Interviewer: What chemical problem does this site pose for an antibody?

Designer: The target is sugar fermentation stimulation protein B, a Ner-like protein from Enterobacterales. Its surface mixes aromatic and aliphatic side chains with charges of both signs, so a binder must cover greasy patches without stranding polar groups. The structures and binding effects here are all computed and may be mistaken.

Interviewer: The target sequence is: MNNVRNDWHQADIIAALRKRGTTLAAVSREAGLSSSTLANTLSRPWPKGEWIIANYLEIYPSEIWPSCYFDS

The starting antibody Fv is: VH: EVQLVESGGVLVKPGGSLKLSCAASGFTVSEYLMSWVRQTPEKRLEWVATIVPYGDIVYYTDDVKGRFTVSRDNARNNLFLQMSHLRSEDTGIYYCSRGEKRPYPAFWGRGTTLTVSS VL: DIQMTQSPTSLSVSVGETVTITCRISENIYNLLAWYQQKEGKSPQLLVYAASKLADGVPSRFSGSGSGTQYSLKINSLQSEDFGNYYCQHNLGLPPTFGGGTKVEIK

In silico complex, binder last:
Amino acid sequence: MNNVRNDWHQADIIAALRKRGTTLAAVSREAGLSSSTLANTLSRPWPKGEWIIANYLEIYPSEIWPSCYFDS
Amino acid sequence: EVQLVESGGVLVKPGGSLKLSCAASGFTVSEYLMSWVRQTPEKRLEWVATIVPYGDIVYYTDDVKGRFTVSRDNARNNLFLQMSHLRSEDTGIYYCSRGEKRPYPAFWGRGTTLTVSS
Amino acid sequence: DIQMTQSPTSLSVSVGETVTITCRISENIYNLLAWYQQKEGKSPQLLVYAASKLADGVPSRFSGSGSGTQYSLKINSLQSEDFGNYYCQHNLGLPPTFGGGTKVEIK
């Protein structure tokens, strides 16, 4: 059986940020963006937004979105 | 207590090969982003490579792609930098590092010195 | 690659003075900036992350500020243990480049 890890679900990303005492909206504002800007990264890939989110989760984007990185 | 101890740095002639080691203690090396960063004789800091926990993916600075390989020995909690085709501009102090609050190098080893000279 | 320009390259200062080091970046890095201190003969140590947050154990005389493409590290009432080199670094993608460094030395 192939053990390929799936991309994180949006809910898991949001939960992981909350466990670290923050929110996606707060991370967006702390990065100098509007409160909703990083939410768009969850539905429309924006490489810099992915790096911002991954930074707050203390990992690289390839750990959150393996499909975007293992296919390249 | 988190500790990182690099070793293996020596004088090597251009074109030579060398393997650097980083012994980690106080944490499990496979659970963190681990990086190699070097410091030139001019005191500039240069990122070399990062190994990520998932899939053991390694990212390299362009200068070293094809010449350097990072590996990890999880049983011994060690990180390695295998270097080949060494050039004089590879001369410097090599640090291994671990992130903490963000994937910034928060914990640094003491460094090991590589000199590439004819 | 994102270019990081530190100024000044060096400072000669006395204990008790206030020091400001600036890092200018070639593009917006969304506050993903760190500051490091390296004392002579030692490895670098993290001082500030996320532009303004102090790392654990860092004295409150250090502070980070800025946004967008310009960031600063301030040392209020510099102490004798603060002499050394200071570096900024971004973490918006690869490569996570460093500034060229600022040497802070005793006048």

How do we tell the residues apart?

Designer: HC marks the heavy chain and LC the light, each numbered sequentially. Residues with neither label belong to the target. Each variant is compared with the baseline, the best design so far.

Interviewer: What does HC P53R do, in CDR-H2?

Designer: It comes out ahead in the prediction and becomes the baseline. Proline only rests against E63. Arginine forms a salt bridge with it, adds a backbone hydrogen bond and reaches I59, while HC D56 pairs with R5. Matching the charge of E63 probably helps.

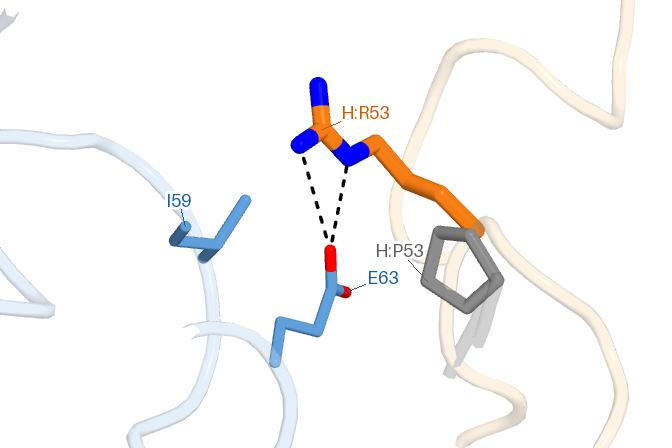
HC P53R beside target I59 and E63, with the old side chain gray, the new one orange and target residues blue. Throughout, dashed lines are the polar contacts of just the one model drawn; the discussion ignores those that don't recur across predictions.

Interviewer: And HC L33W, in CDR-H1?

Designer: Predicted binding is weaker. Leucine lies against I59 and Y60, whereas tryptophan meets Y60 and S62. The pose shifts, and HC T50 loses its hydrogen bond to Y60. The indole seems too bulky here, so leucine stays.

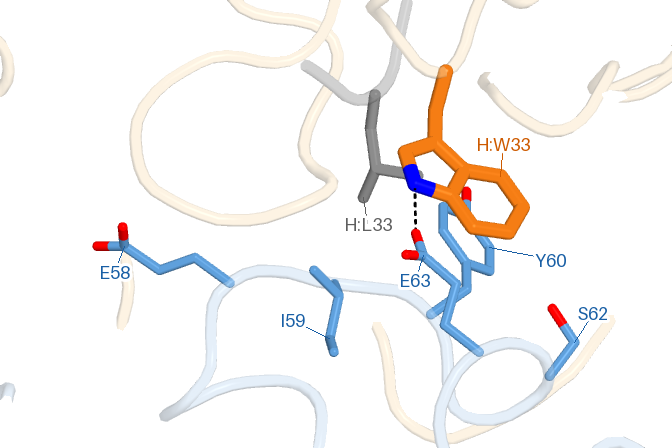
HC L33W with target E58, I59, Y60, S62 and E63.

Interviewer: What about HC R53P with HC D56N?

Designer: That variant is predicted to bind worse. Proline keeps contact with I59 but gives up E63, and neutral asparagine loses the R5 salt bridge, finding no steady partner. Two charge pairs vanish together, so their costs can't be separated.

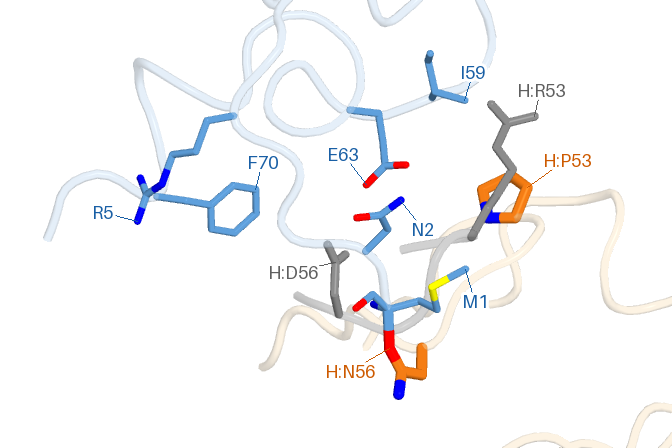
HC R53P and D56N with target M1, N2, R5, I59, E63 and F70.

Interviewer: Suppose the swaps are HC R53N and HC I57L?

Designer: Predicted affinity is lower. Asparagine only grazes E63, and the bridge from HC D56 to R5 disappears too. Isoleucine touches both Y69 and F70, leucine just F70. The lost charge pairs are a plausible cause, though either swap could contribute.

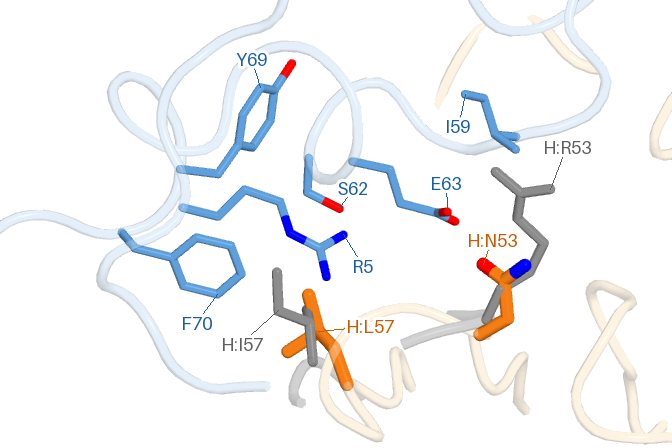
HC R53N and I57L with target R5, I59, S62, E63, Y69 and F70.

Interviewer: How do LC Y30A and LC L92F fare?

Designer: They come out behind in the prediction. The CDR-L1 tyrosine spans A31, L33, W46, K48 and I52, and alanine retains only I52. In CDR-L3, phenylalanine adds W51 and I52 to leucine's contact with K48, apparently without making up for the missing tyrosine.

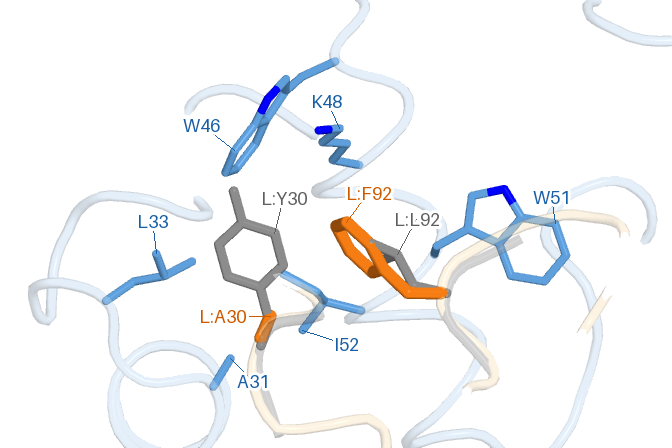
LC Y30A and L92F with target A31, L33, W46, K48, W51 and I52.

Interviewer: And HC I57M with HC P103L?

Designer: Predicted binding is about the same, so the baseline stands. Methionine keeps F70 but drops Y69. In CDR-H3, leucine adds I59 to proline's contacts with N55, E58 and Y60. One backbone hydrogen bond appears elsewhere and another goes, so gains and losses may cancel.

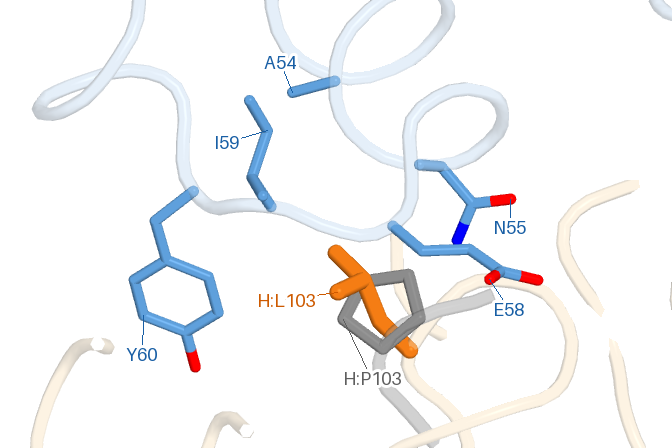
HC P103L with target A54, N55, E58, I59 and Y60.

Interviewer: What happens with LC L32Y?

Designer: Predicted affinity is far lower. Tyrosine keeps leucine's contacts with I52 and N55 and even hydrogen-bonds to the I52 backbone. But HC R53 loses its backbone bond to E63, and HC Y54 and HC D56 lose R5. The larger ring may nudge the whole antibody, making a local gain costly elsewhere.

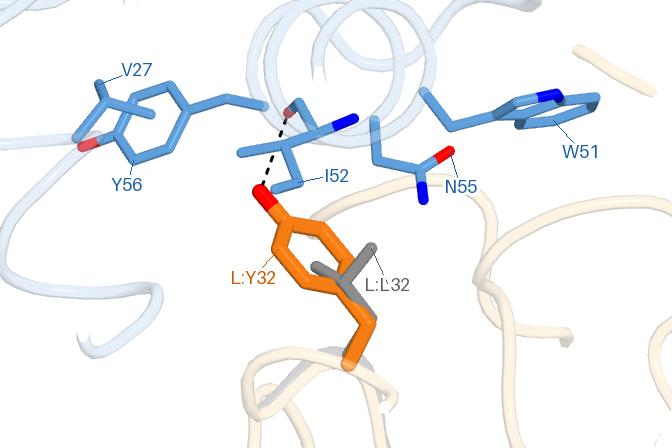
LC L32Y with target V27, W51, I52, N55 and Y56.

Interviewer: What about HC R53G alone?

Designer: It is predicted to bind worse. Glycine loses I59 and scarcely reaches E63, and the bridge from HC D56 to R5 breaks again. Proline, asparagine and glycine all lack arginine's reach and positive charge, which likely matter here.

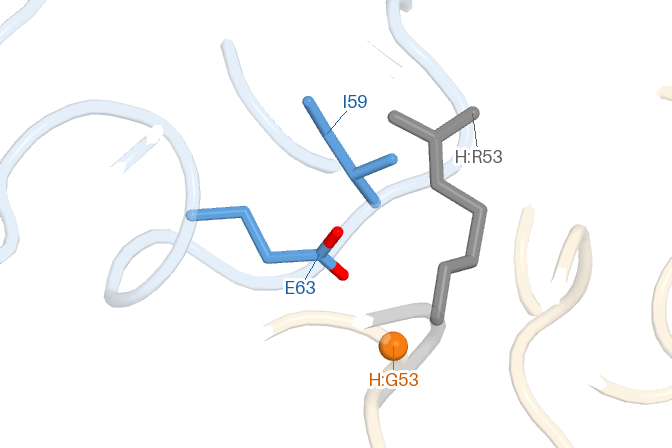
HC R53G with target I59 and E63.

Interviewer: And HC P103S together with LC P96R?

Designer: Predicted binding is stronger, and both swaps enter the baseline. Serine trades proline's contacts with E58 and Y60 for hydrogen bonds to the backbone of N55 and I59. LC P96 has no steady partner, but arginine lies against Y60 and hydrogen-bonds to it and N55. LC N91 also bonds to N55. This polar network may explain the gain, though neither swap can be credited alone.

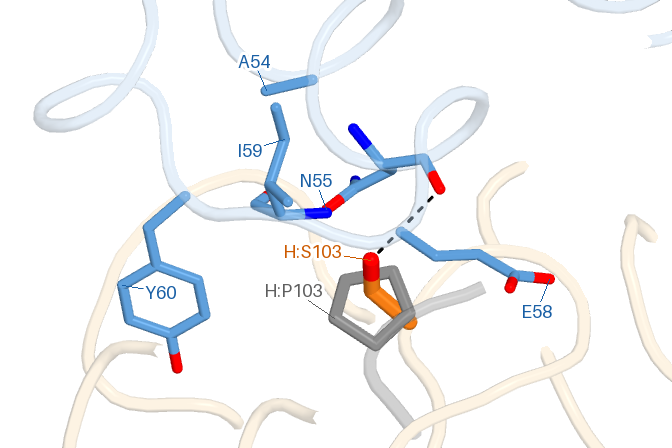
HC P103S with target A54, N55, E58, I59 and Y60.

Interviewer: How about LC Y30N with LC N91L?

Designer: The prediction puts this variant behind. Asparagine hydrogen-bonds to K48 and the A31 backbone but abandons L33, W46 and I52. Leucine keeps the backbone bond to N55 but cannot make the side-chain one. LC E27 also loses its salt bridge with K48. The new polar contacts seem insufficient compensation.

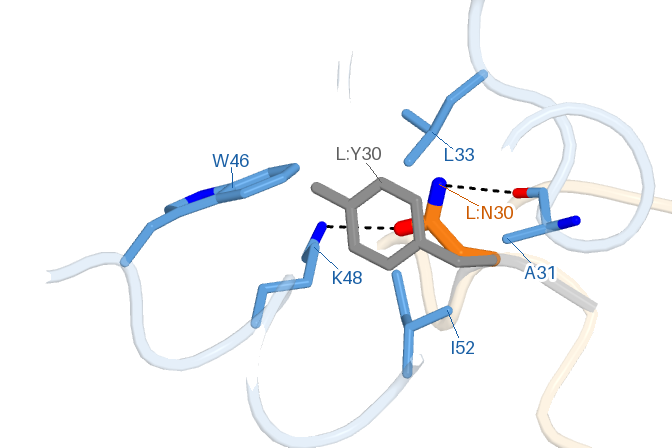
LC Y30N with target A31, L33, W46, K48 and I52.

Interviewer: What do HC T50S and LC L92S give?

Designer: Lower predicted affinity. The HC serine holds Y60 much as threonine does, and the LC serine adds hydrogen bonds to K48, which leucine only touches. However, HC L33 loses E58 and I59, and LC R96 loses its bond to N55. Smaller side chains may support their neighbours less well.

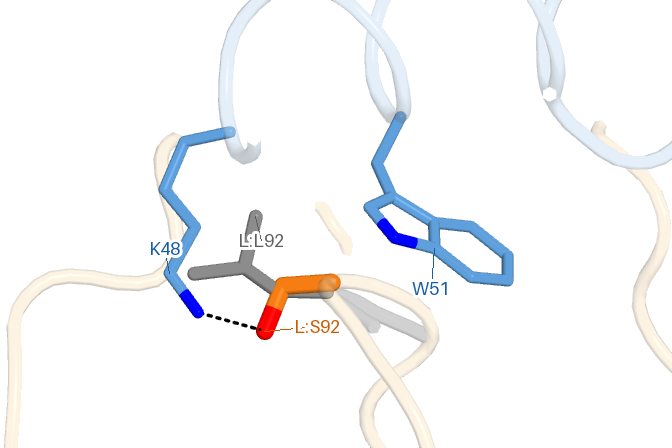
LC L92S with target K48 and W51.

Interviewer: And LC G93T?

Designer: Predicted affinity is essentially unchanged, so glycine stays. Threonine settles against W51, which glycine only brushes, but LC Y30 loses K48 and LC N31 loses A31. With other small shifts, this looks like an even trade.

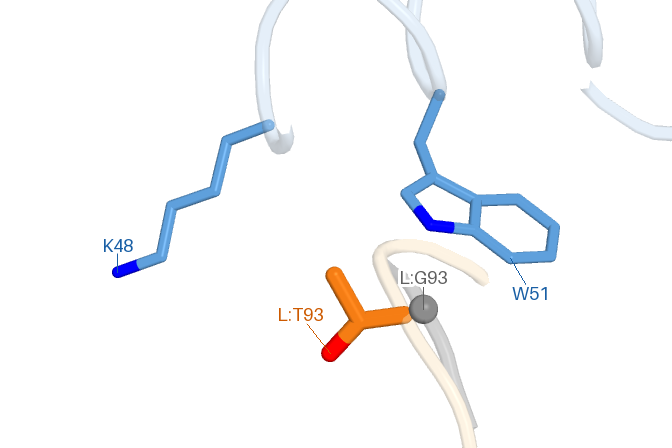
LC G93T with target K48 and W51.

Interviewer: What does LC Y30I do?

Designer: It is predicted to bind far worse. Isoleucine keeps K48 and I52 but misses A31, L33 and W46. Together with the alanine and asparagine variants, this suggests the patch needs a broad ring, and hydrophobicity alone is not enough.

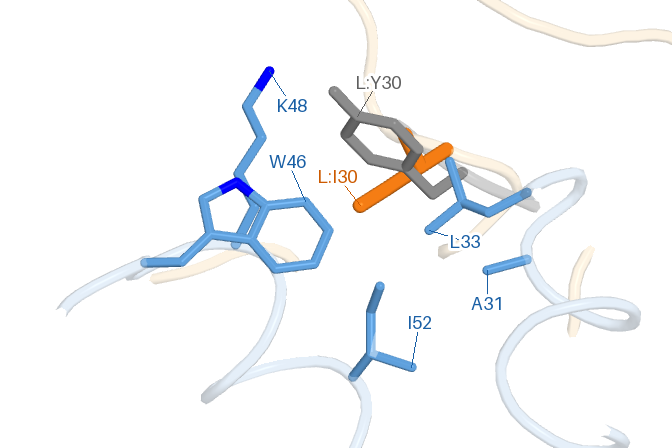
LC Y30I with target A31, L33, W46, K48 and I52.

Interviewer: And HC P105F with LC L94I?

Designer: The pair comes out ahead in the prediction and joins the baseline. Neither residue at HC 105 steadily touches the target, and isoleucine meets W51 and Y60 just as leucine does, so their own contacts don't explain it. HC R102 gains a backbone bond to E58 and LC R96 reaches W51, but both changes also accompany LC G93T with no net benefit.

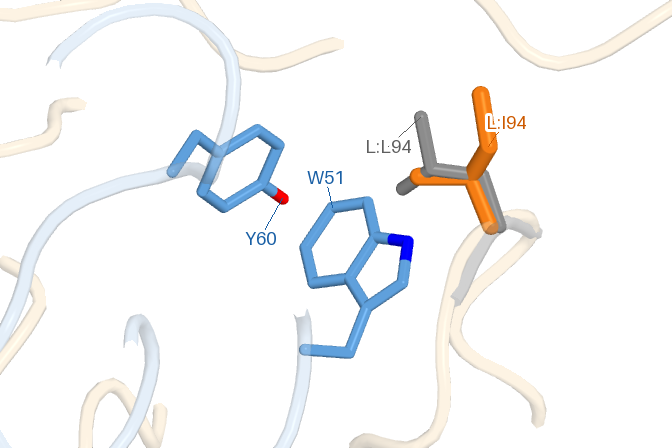
LC L94I with target W51 and Y60.

Interviewer: What about HC S103D with LC N91Y?

Designer: Predicted binding is far weaker. Both original residues hydrogen-bond to N55, but the variant has no reliable placement, so its contacts are unknown. Aspartate might repel nearby E58, or tyrosine might crowd the area around N55.

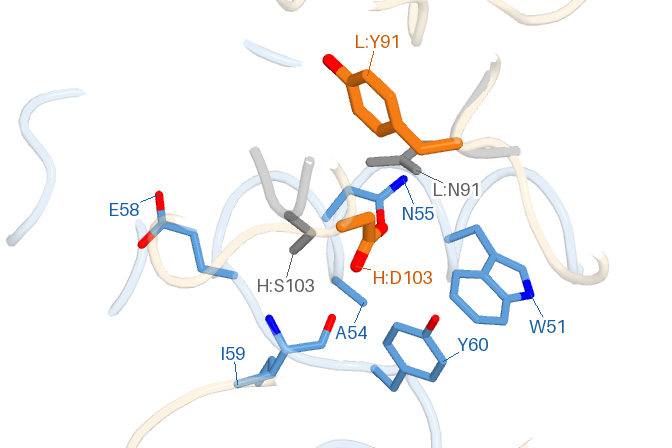
HC S103D and LC N91Y, laid onto the earlier design's pose, with target W51, A54, N55, E58, I59 and Y60.

Interviewer: Which design is best overall?

Designer: The one carrying HC P53R, P103S and P105F with LC L94I and P96R. It is predicted to bind far better than the start, with a confidently modelled interface.

Its sequence is: VH: EVQLVESGGVLVKPGGSLKLSCAASGFTVSEYLMSWVRQTPEKRLEWVATIVRYGDIVYYTDDVKGRFTVSRDNARNNLFLQMSHLRSEDTGIYYCSRGEKRSYFAFWGRGTTLTVSS VL: DIQMTQSPTSLSVSVGETVTITCRISENIYNLLAWYQQKEGKSPQLLVYAASKLADGVPSRFSGSGSGTQYSLKINSLQSEDFGNYYCQHNLGIPRTFGGGTKVEIK

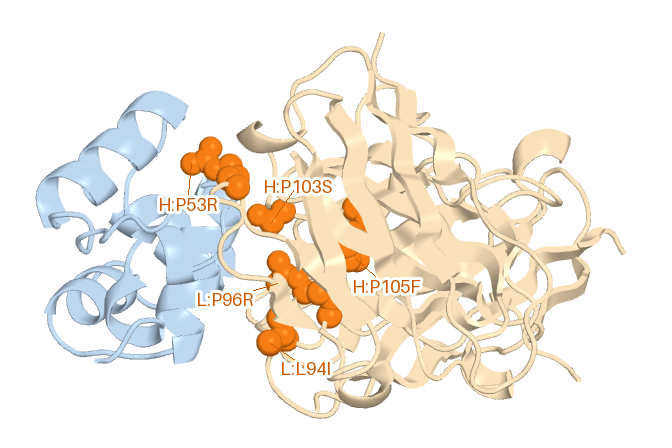
The whole final complex, with the target pale blue, the binder pale orange and side chains that differ from the start as orange spheres.

Interviewer: So what does this target want from a binder?

Designer: The predictions favor a long, positive side chain at HC 53 for E63, and a broad aromatic at LC 30 across A31, L33, W46, K48 and I52. Around N55 and Y60 they favor hydrogen bonding, from HC S103 and LC R96 as a pair, alongside LC N91 and HC T50. The best design also keeps acids at HC 56 and LC 27 facing R5 and K48, and isoleucine at LC 94 against W51 and Y60.

They favor leucine over bulky aromatics at HC 33 and LC 32. They disfavor shrinking HC 53 or LC 30, and combining an acid at HC 103 with tyrosine at LC 91. An added hydrogen bond seems worthwhile only when the rest of the interface stays largely in place.